# Fitting a nanobody to Ferrous iron transport protein A

This site on Ferrous iron transport protein A, from Bacillota, mixes exposed hydrophobic side chains with charged residues and backbone groups that need hydrogen-bond partners. A binder has to cover the oily surface without leaving the polar groups buried and unpaired.

Target sequence: MTDLFSLTRLEPGYSARISGLNACGEMRRRLQDIGFIPGTAVTCLQRSPLGDPTAYRIRGTVIALRREDAKNILLAKEASHEK

Starting nanobody (VHH): ELQLVESGGGLVQAGGSLTVSCAASGRGFSRYSLGWSRQAPGKERELVAGIFDDGSLKYADSVKGRFTISRDNAKNTLYLQMNSLKPEDTAMYYCAAVLAEVSGGLATRFKTYWGQGTQVTVSG

Both the structures and the effects of mutation were computed, not measured. Numbering runs sequentially along each chain and follows no antibody scheme.

At the start, the binder's Leu47, Phe52, Val98, Thr112 and Trp114 gathered around the target loop from Ser48 to Pro53. In CDR3, Phe110 lay across that loop and the neighbouring strands, and Ala107 made a backbone hydrogen bond with target Ala64. In CDR2, Asp53 and Asp54 formed salt bridges with target Arg66. Each candidate was built from and compared with the working design, the best one up to that point.

## 1. F110Y

F110Y left predicted binding essentially unchanged. With a hydroxyl added, this CDR3 ring still rested against target Ser48, Pro53 and Ala64, but no longer against Gln46 or Ala55. The mutation was not kept.

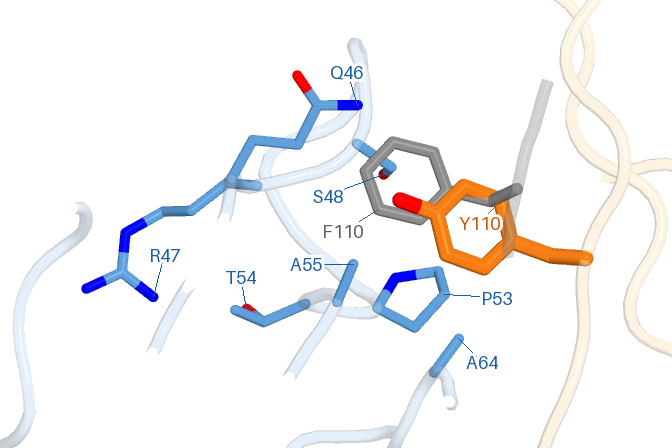
F110Y, with the old side chain in gray, the new one in orange and target residues, including Ser48, Pro53 and Ala64, in blue. In every panel, a dashed line is a polar contact in that particular model; only those that persist from model to model count as bonds in the text.

## 2. T112S

With T112S in CDR3, the modelled interaction stayed about the same. Serine met target Pro49 as threonine had, and binder Val98 also reached that proline. The threonine methyl seemed dispensable, but the starting sequence remained the working design.

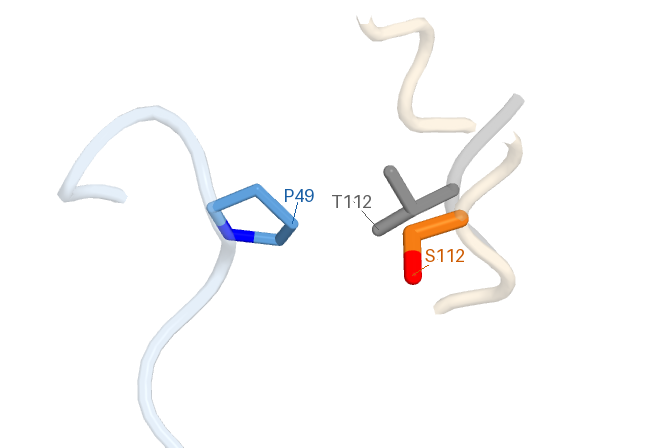
T112S beside target Pro49.

## 3. F52M/V98P/L106I/F110S

The F52M/V98P/L106I/F110S candidate was predicted to bind more weakly and was dropped. It could not be placed reliably on the target. Binder Phe52, Val98 and Phe110 had all covered the target loop, while Leu106 only grazed target Ile34. Losing two aromatic rings may have hurt, as may proline's restriction of the CDR3 backbone, but the effects could not be separated.

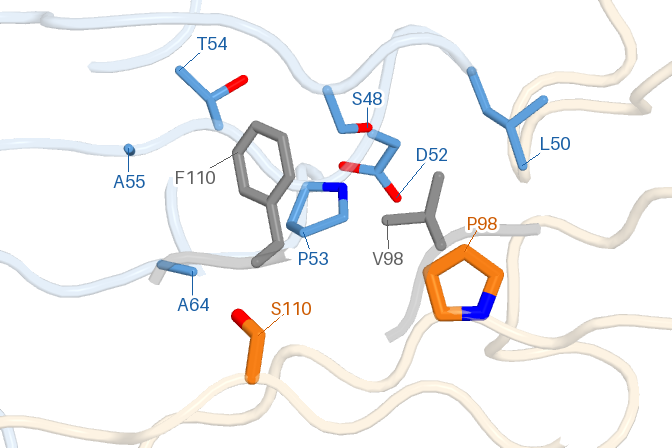
V98P and F110S near target Ser48, Leu50, Pro53 and Ala64.

## 4. A107V

A107V improved predicted binding and entered the working design. Alanine had paired its backbone with target Ala64, whereas valine lay against target Pro53 and Arg66. The bond to Ala64 now came from binder Thr108, suggesting that CDR3 had shifted along the strand, and binder Val98 gained contact with target Pro49. A branched hydrocarbon plausibly suited the proline ring and the nonpolar stem of arginine.

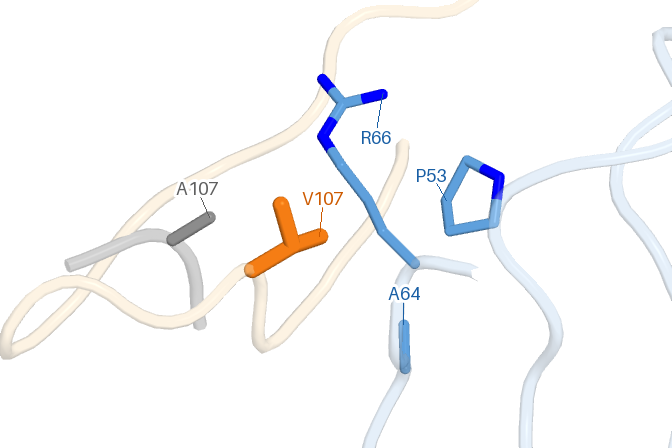
A107V near target Pro53, Ala64 and Arg66, with the old binder superposed on the new pose.

## 5. L106V

L106V made the modelled interaction much weaker, so leucine stayed. In the working design, this CDR3 residue now reached target Met27, Leu31, Leu65 and Asp69, a largely hydrophobic patch where helices meet a strand. Valine is a carbon shorter and probably could not reach as far, though the candidate gave no dependable complex in which to check.

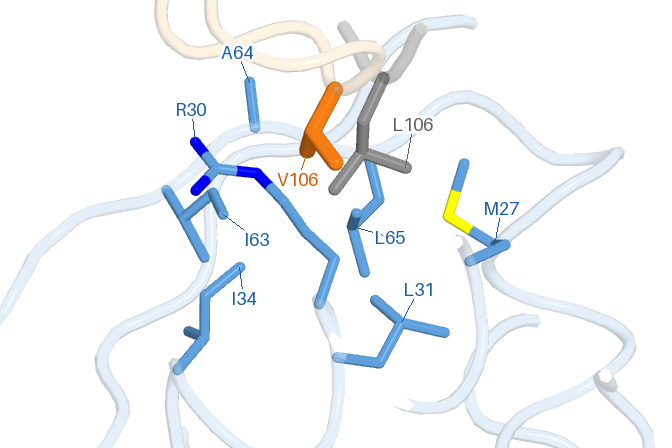
L106V among target Met27, Leu31, Ile34 and Leu65.

## 6. F110T

Predicted binding was reduced by F110T, which was not retained. Phenylalanine had spanned target Ser48, Pro53, Thr54, Ala55 and Ala64, whereas the small, polar threonine reached only Pro53. The binder also shifted. Its Phe52 left target Leu50 for Gly51 and Arg67, its Val98 lost target Ser48 and Pro49, and its Asp53 approached target Asp52, a potentially repulsive pairing.

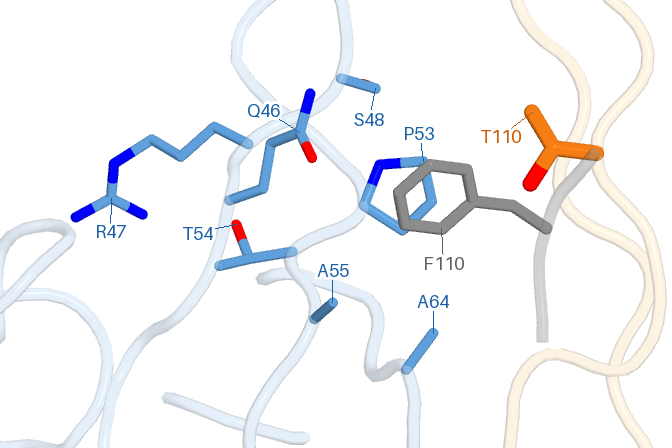
F110T with target Ser48, Pro53, Thr54, Ala55 and Ala64.

## 7. V107E

The V107E candidate was expected to be a much weaker binder and was discarded. Valine's contacts with target Pro53 and Arg66 gave way to an uncertain arrangement. Glutamate might look like a partner for that arginine, but the result suggested that this position needed nonpolar packing and could not repay the cost of stripping water from a carboxylate.

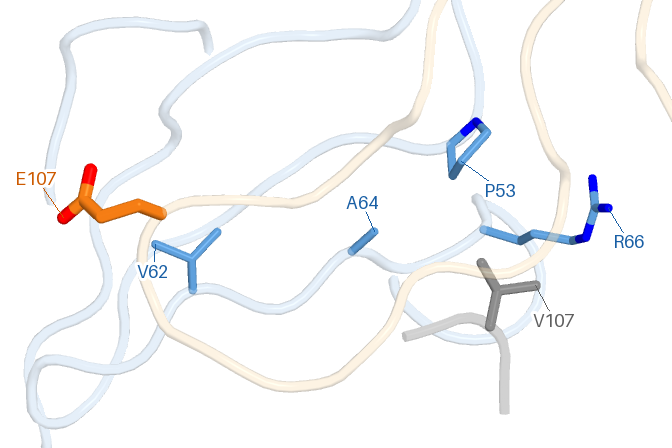
V107E superposed on the earlier design's pose, near target Pro53, Val62, Ala64 and Arg66.

## 8. T108I

With T108I the nanobody was predicted to bind more tightly, and the mutation was carried forward alongside A107V. Both residues at this CDR3 position touched target Ile63 and paired their backbone with target Ala64, so the contacts alone did not explain the gain. Isoleucine may simply have offered Ile63 a more hydrophobic neighbour.

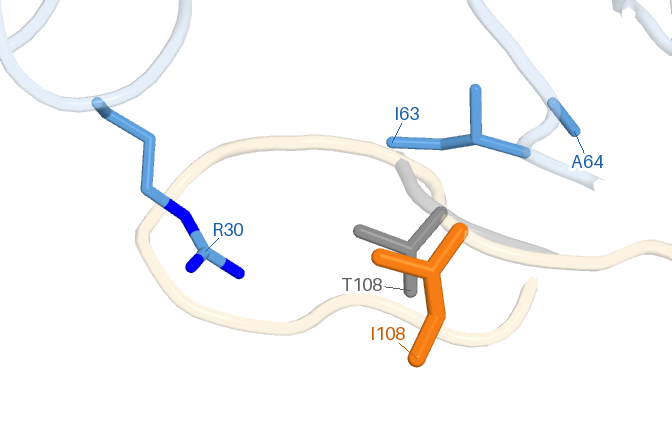
T108I beside target Arg30, Ile63 and Ala64.

## 9. S33T/F52R/A96S/G104R

Together, S33T/F52R/A96S/G104R greatly reduced predicted binding, and none was kept. Binder Phe52 had covered target Leu50 and Asp52. The other positions made only glancing contacts with the target: Ser33 with Leu50, Ala96 with Pro49, and Gly104 with Met27 and Arg30. No trustworthy complex emerged. Adding arginines near an already arginine-bearing surface may have been costly, but no mutation was isolated.

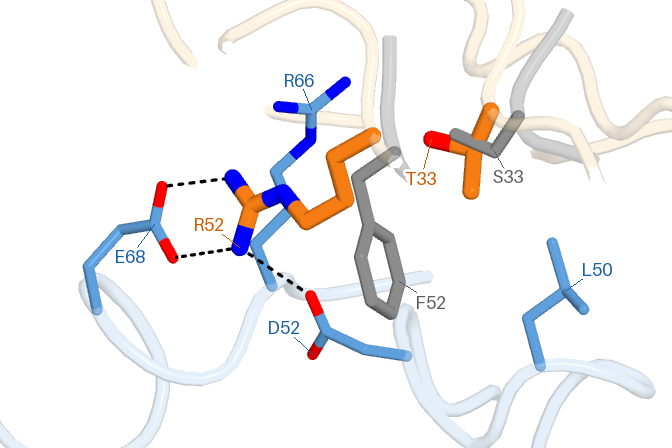
F52R and S33T near target Leu50, Asp52, Arg66 and Glu68.

## 10. F110Y

F110Y, now tried with Val107 and Ile108 present, made the modelled interaction far weaker and was rejected. Phenylalanine had covered the target surface around Pro53 and Ala64, while the tyrosine candidate had no well-defined placement. The same mutation had been neutral in the starting design, so room for the hydroxyl apparently depended on the surrounding CDR3.

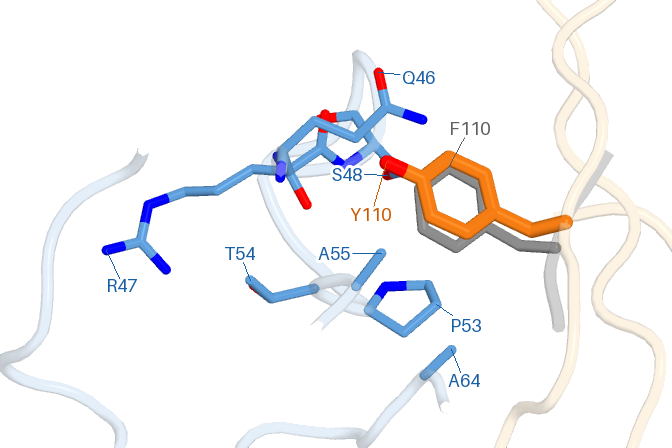
F110Y superposed on the earlier design's pose, with target Ser48, Pro53, Ala55 and Ala64.

## 11. S33Y

The S33Y candidate was predicted to bind much more weakly, and serine was retained. This CDR1 residue had only brushed target Leu50. A bulky ring may have crowded the target loop or neighbouring binder residues, but the complex was too uncertain to show this.

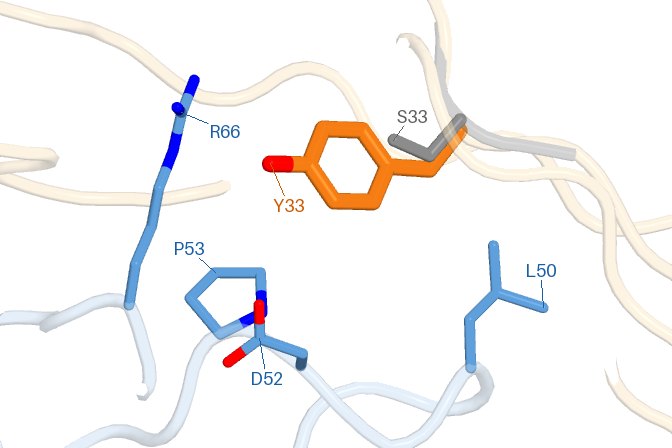
S33Y near target Leu50, Asp52, Pro53 and Arg66.

## 12. S103W

S103W made no appreciable difference to predicted binding, leaving the working design as it was. In CDR3, Ser103 had hydrogen-bonded to target Arg30 through both backbone and side chain. Tryptophan instead lay against that arginine, which lost its contact with binder Leu106. The new packing may have roughly paid for what was lost.

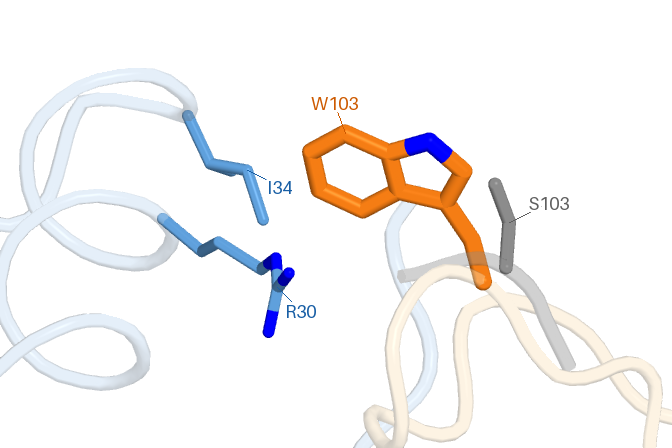
S103W beside target Arg30 and Ile34.

## 13. R109K

The modelled interaction weakened with R109K, so arginine stayed. Both side chains are positively charged, and this CDR3 position was only marginally in contact with target Ala64 in either case. The contacts did not account for the loss.

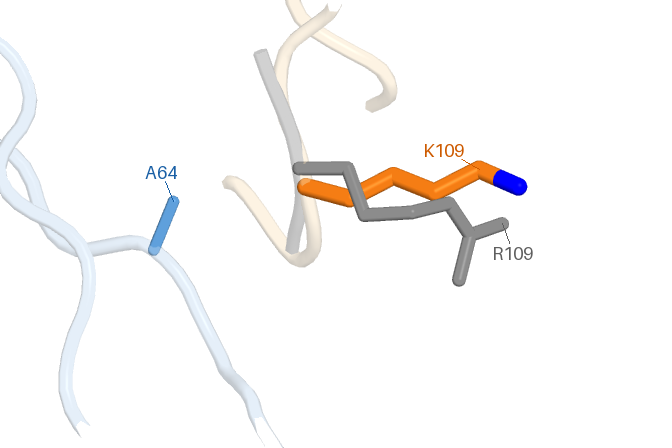
R109K next to target Ala64.

## 14. F110L

F110L sharply reduced predicted binding and was set aside. Phenylalanine had stretched from target Ser48 and Pro53 to Ala55 and Ala64, but with leucine the binder found no convincing position. Hydrophobicity alone seemed insufficient here without the broad, flat face of a ring.

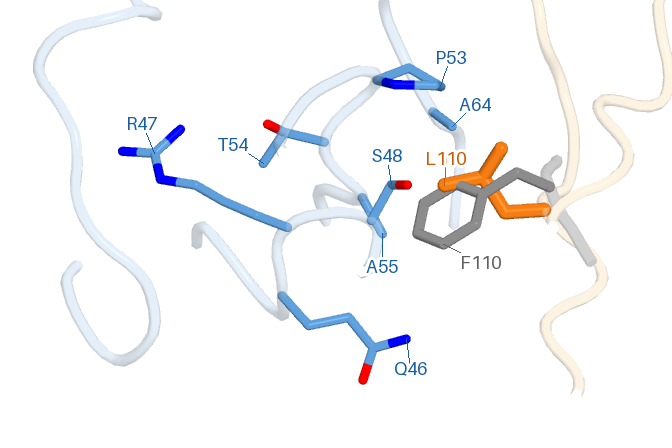
F110L among target Ser48, Pro53, Ala55 and Ala64.

## 15. F110A

With F110A, the nanobody was expected to be a far weaker binder, and phenylalanine stayed. Of the ring's target contacts, alanine held only Pro53. Binder Ala96 gained target Pro49, while binder Val98 lost target Leu50. As with threonine, the likely cost was the surface left uncovered.

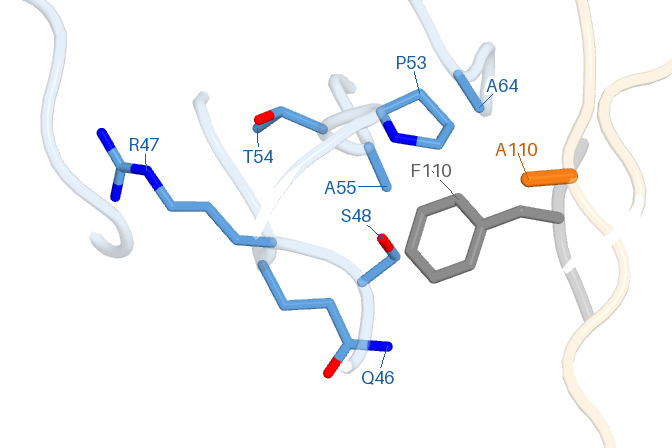
F110A with target Ser48, Pro53, Thr54, Ala55 and Ala64.

## 16. T112L

T112L greatly weakened the modelled interaction and was not adopted. Threonine had rested on target Pro49, and the leucine candidate could not be positioned with any certainty. Since serine had been tolerated in the starting design, the position probably called for a small side chain, a hydroxyl, or both.

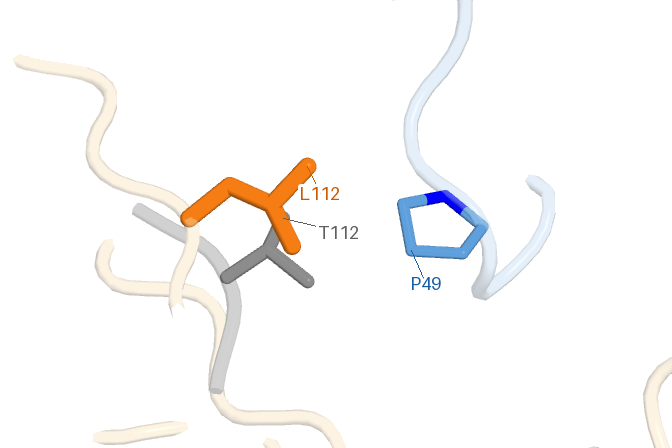
T112L beside target Pro49.

## 17. A100S/V107A/I108T/K111T

Predicted binding fell steeply with A100S/V107A/I108T/K111T, and the candidate was discarded. Binder Val107 had pressed against target Pro53, Ala64 and Arg66, whereas alanine only skimmed Ala64, Leu65 and Arg66. Binder Thr108 preserved the strand contacts, Ser100 remained peripheral, position 111 still had no persistent contact, and Val98 lost target Ser48. Undoing both earlier gains was the likeliest cause, although the other mutations could have contributed.

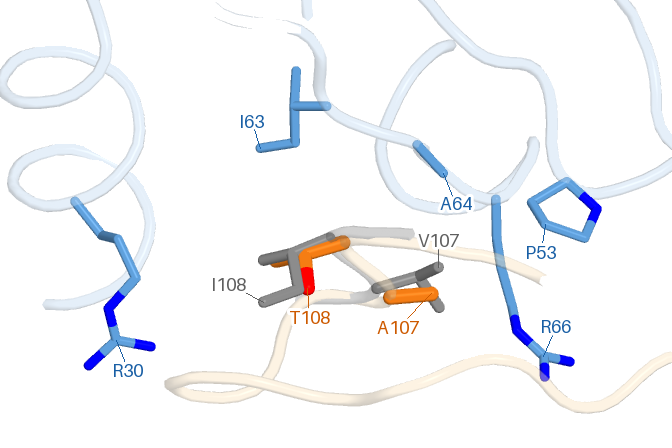
V107A and I108T near target Arg30, Pro53, Ile63, Ala64 and Arg66.

## 18. G35L/A100T/S103W/F110Y

The G35L/A100T/S103W/F110Y candidate was predicted to bind more tightly and became the working design. In CDR1, Leu35 covered target Pro49 and Leu50, where glycine had scarcely reached Leu50. Binder Thr100 exchanged alanine's faint contact with target Arg66 for packing against Pro53, and Trp103 replaced serine's hydrogen bonds with contacts to target Arg30 and Ile34.

Binder Tyr110 lost target Thr54 and Ala55, kept Ser48, Pro53 and Ala64, and hydrogen-bonded to the Ser48 backbone. Binder Lys58 gained a hydrogen bond to the backbone of target Leu50, while binder Val98 released the loop. This rearranged grip may explain why tyrosine was now accommodated. Alone in the same background, F110Y had been very damaging and S103W neutral, so the gain could be assigned only to the combination.

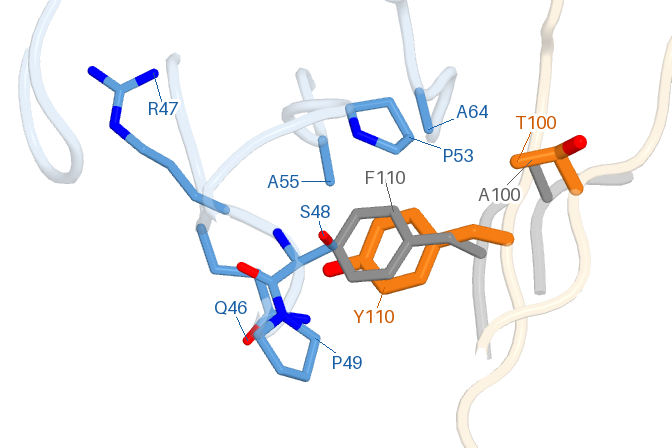
F110Y and A100T near target Ser48, Pro49, Pro53 and Ala64.

## What the target wants from a binder

The best design was candidate 18, carrying G35L/A100T/S103W/A107V/T108I/F110Y. It was expected to be a much stronger binder than the starting nanobody, although its interface was predicted with only moderate confidence.

Final sequence: ELQLVESGGGLVQAGGSLTVSCAASGRGFSRYSLLWSRQAPGKERELVAGIFDDGSLKYADSVKGRFTISRDNAKNTLYLQMNSLKPEDTAMYYCAAVLTEVWGGLVIRYKTYWGQGTQVTVSG

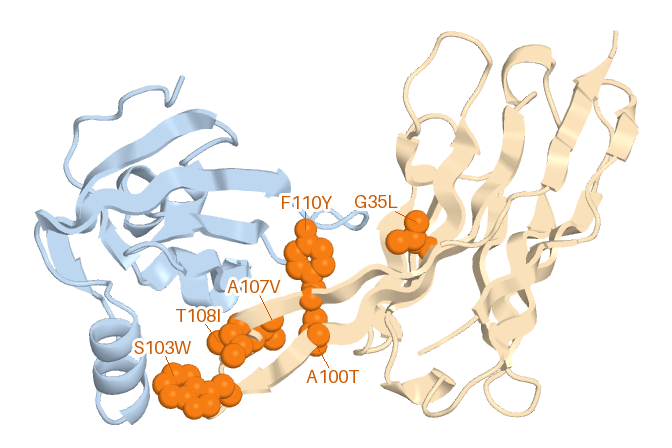
The final complex, with the target in pale blue, the binder in pale orange and side chains that differ from the start as orange spheres.

The predictions favored a hydrophobic stretch of CDR3 laid along the target strand. This meant leucine at binder position 106 to reach target Met27, Leu31 and Leu65, valine at 107 against target Pro53 and Arg66, and isoleucine at 108 with its backbone paired to target Ala64. Binder position 110 did best with an aromatic ring over target Ser48, Pro53 and Ala64. Phenylalanine served in several backgrounds, whereas tyrosine depended on the accompanying residues.

Around this core, the favored design enclosed target Pro49 and Leu50 with binder Leu35, Leu47, Phe52, Trp114 and a small residue at 112. Binder Lys58 supplied a hydrogen bond to that loop, and Trp103 covered target Arg30 and Ile34.

The predictions argued against shortening binder Leu106, putting an acid at 107, removing the ring at 110, adding bulk at 33 or 112, and replacing Arg109 with lysine. They also suggested reassessing a mutation whenever the residues around it change.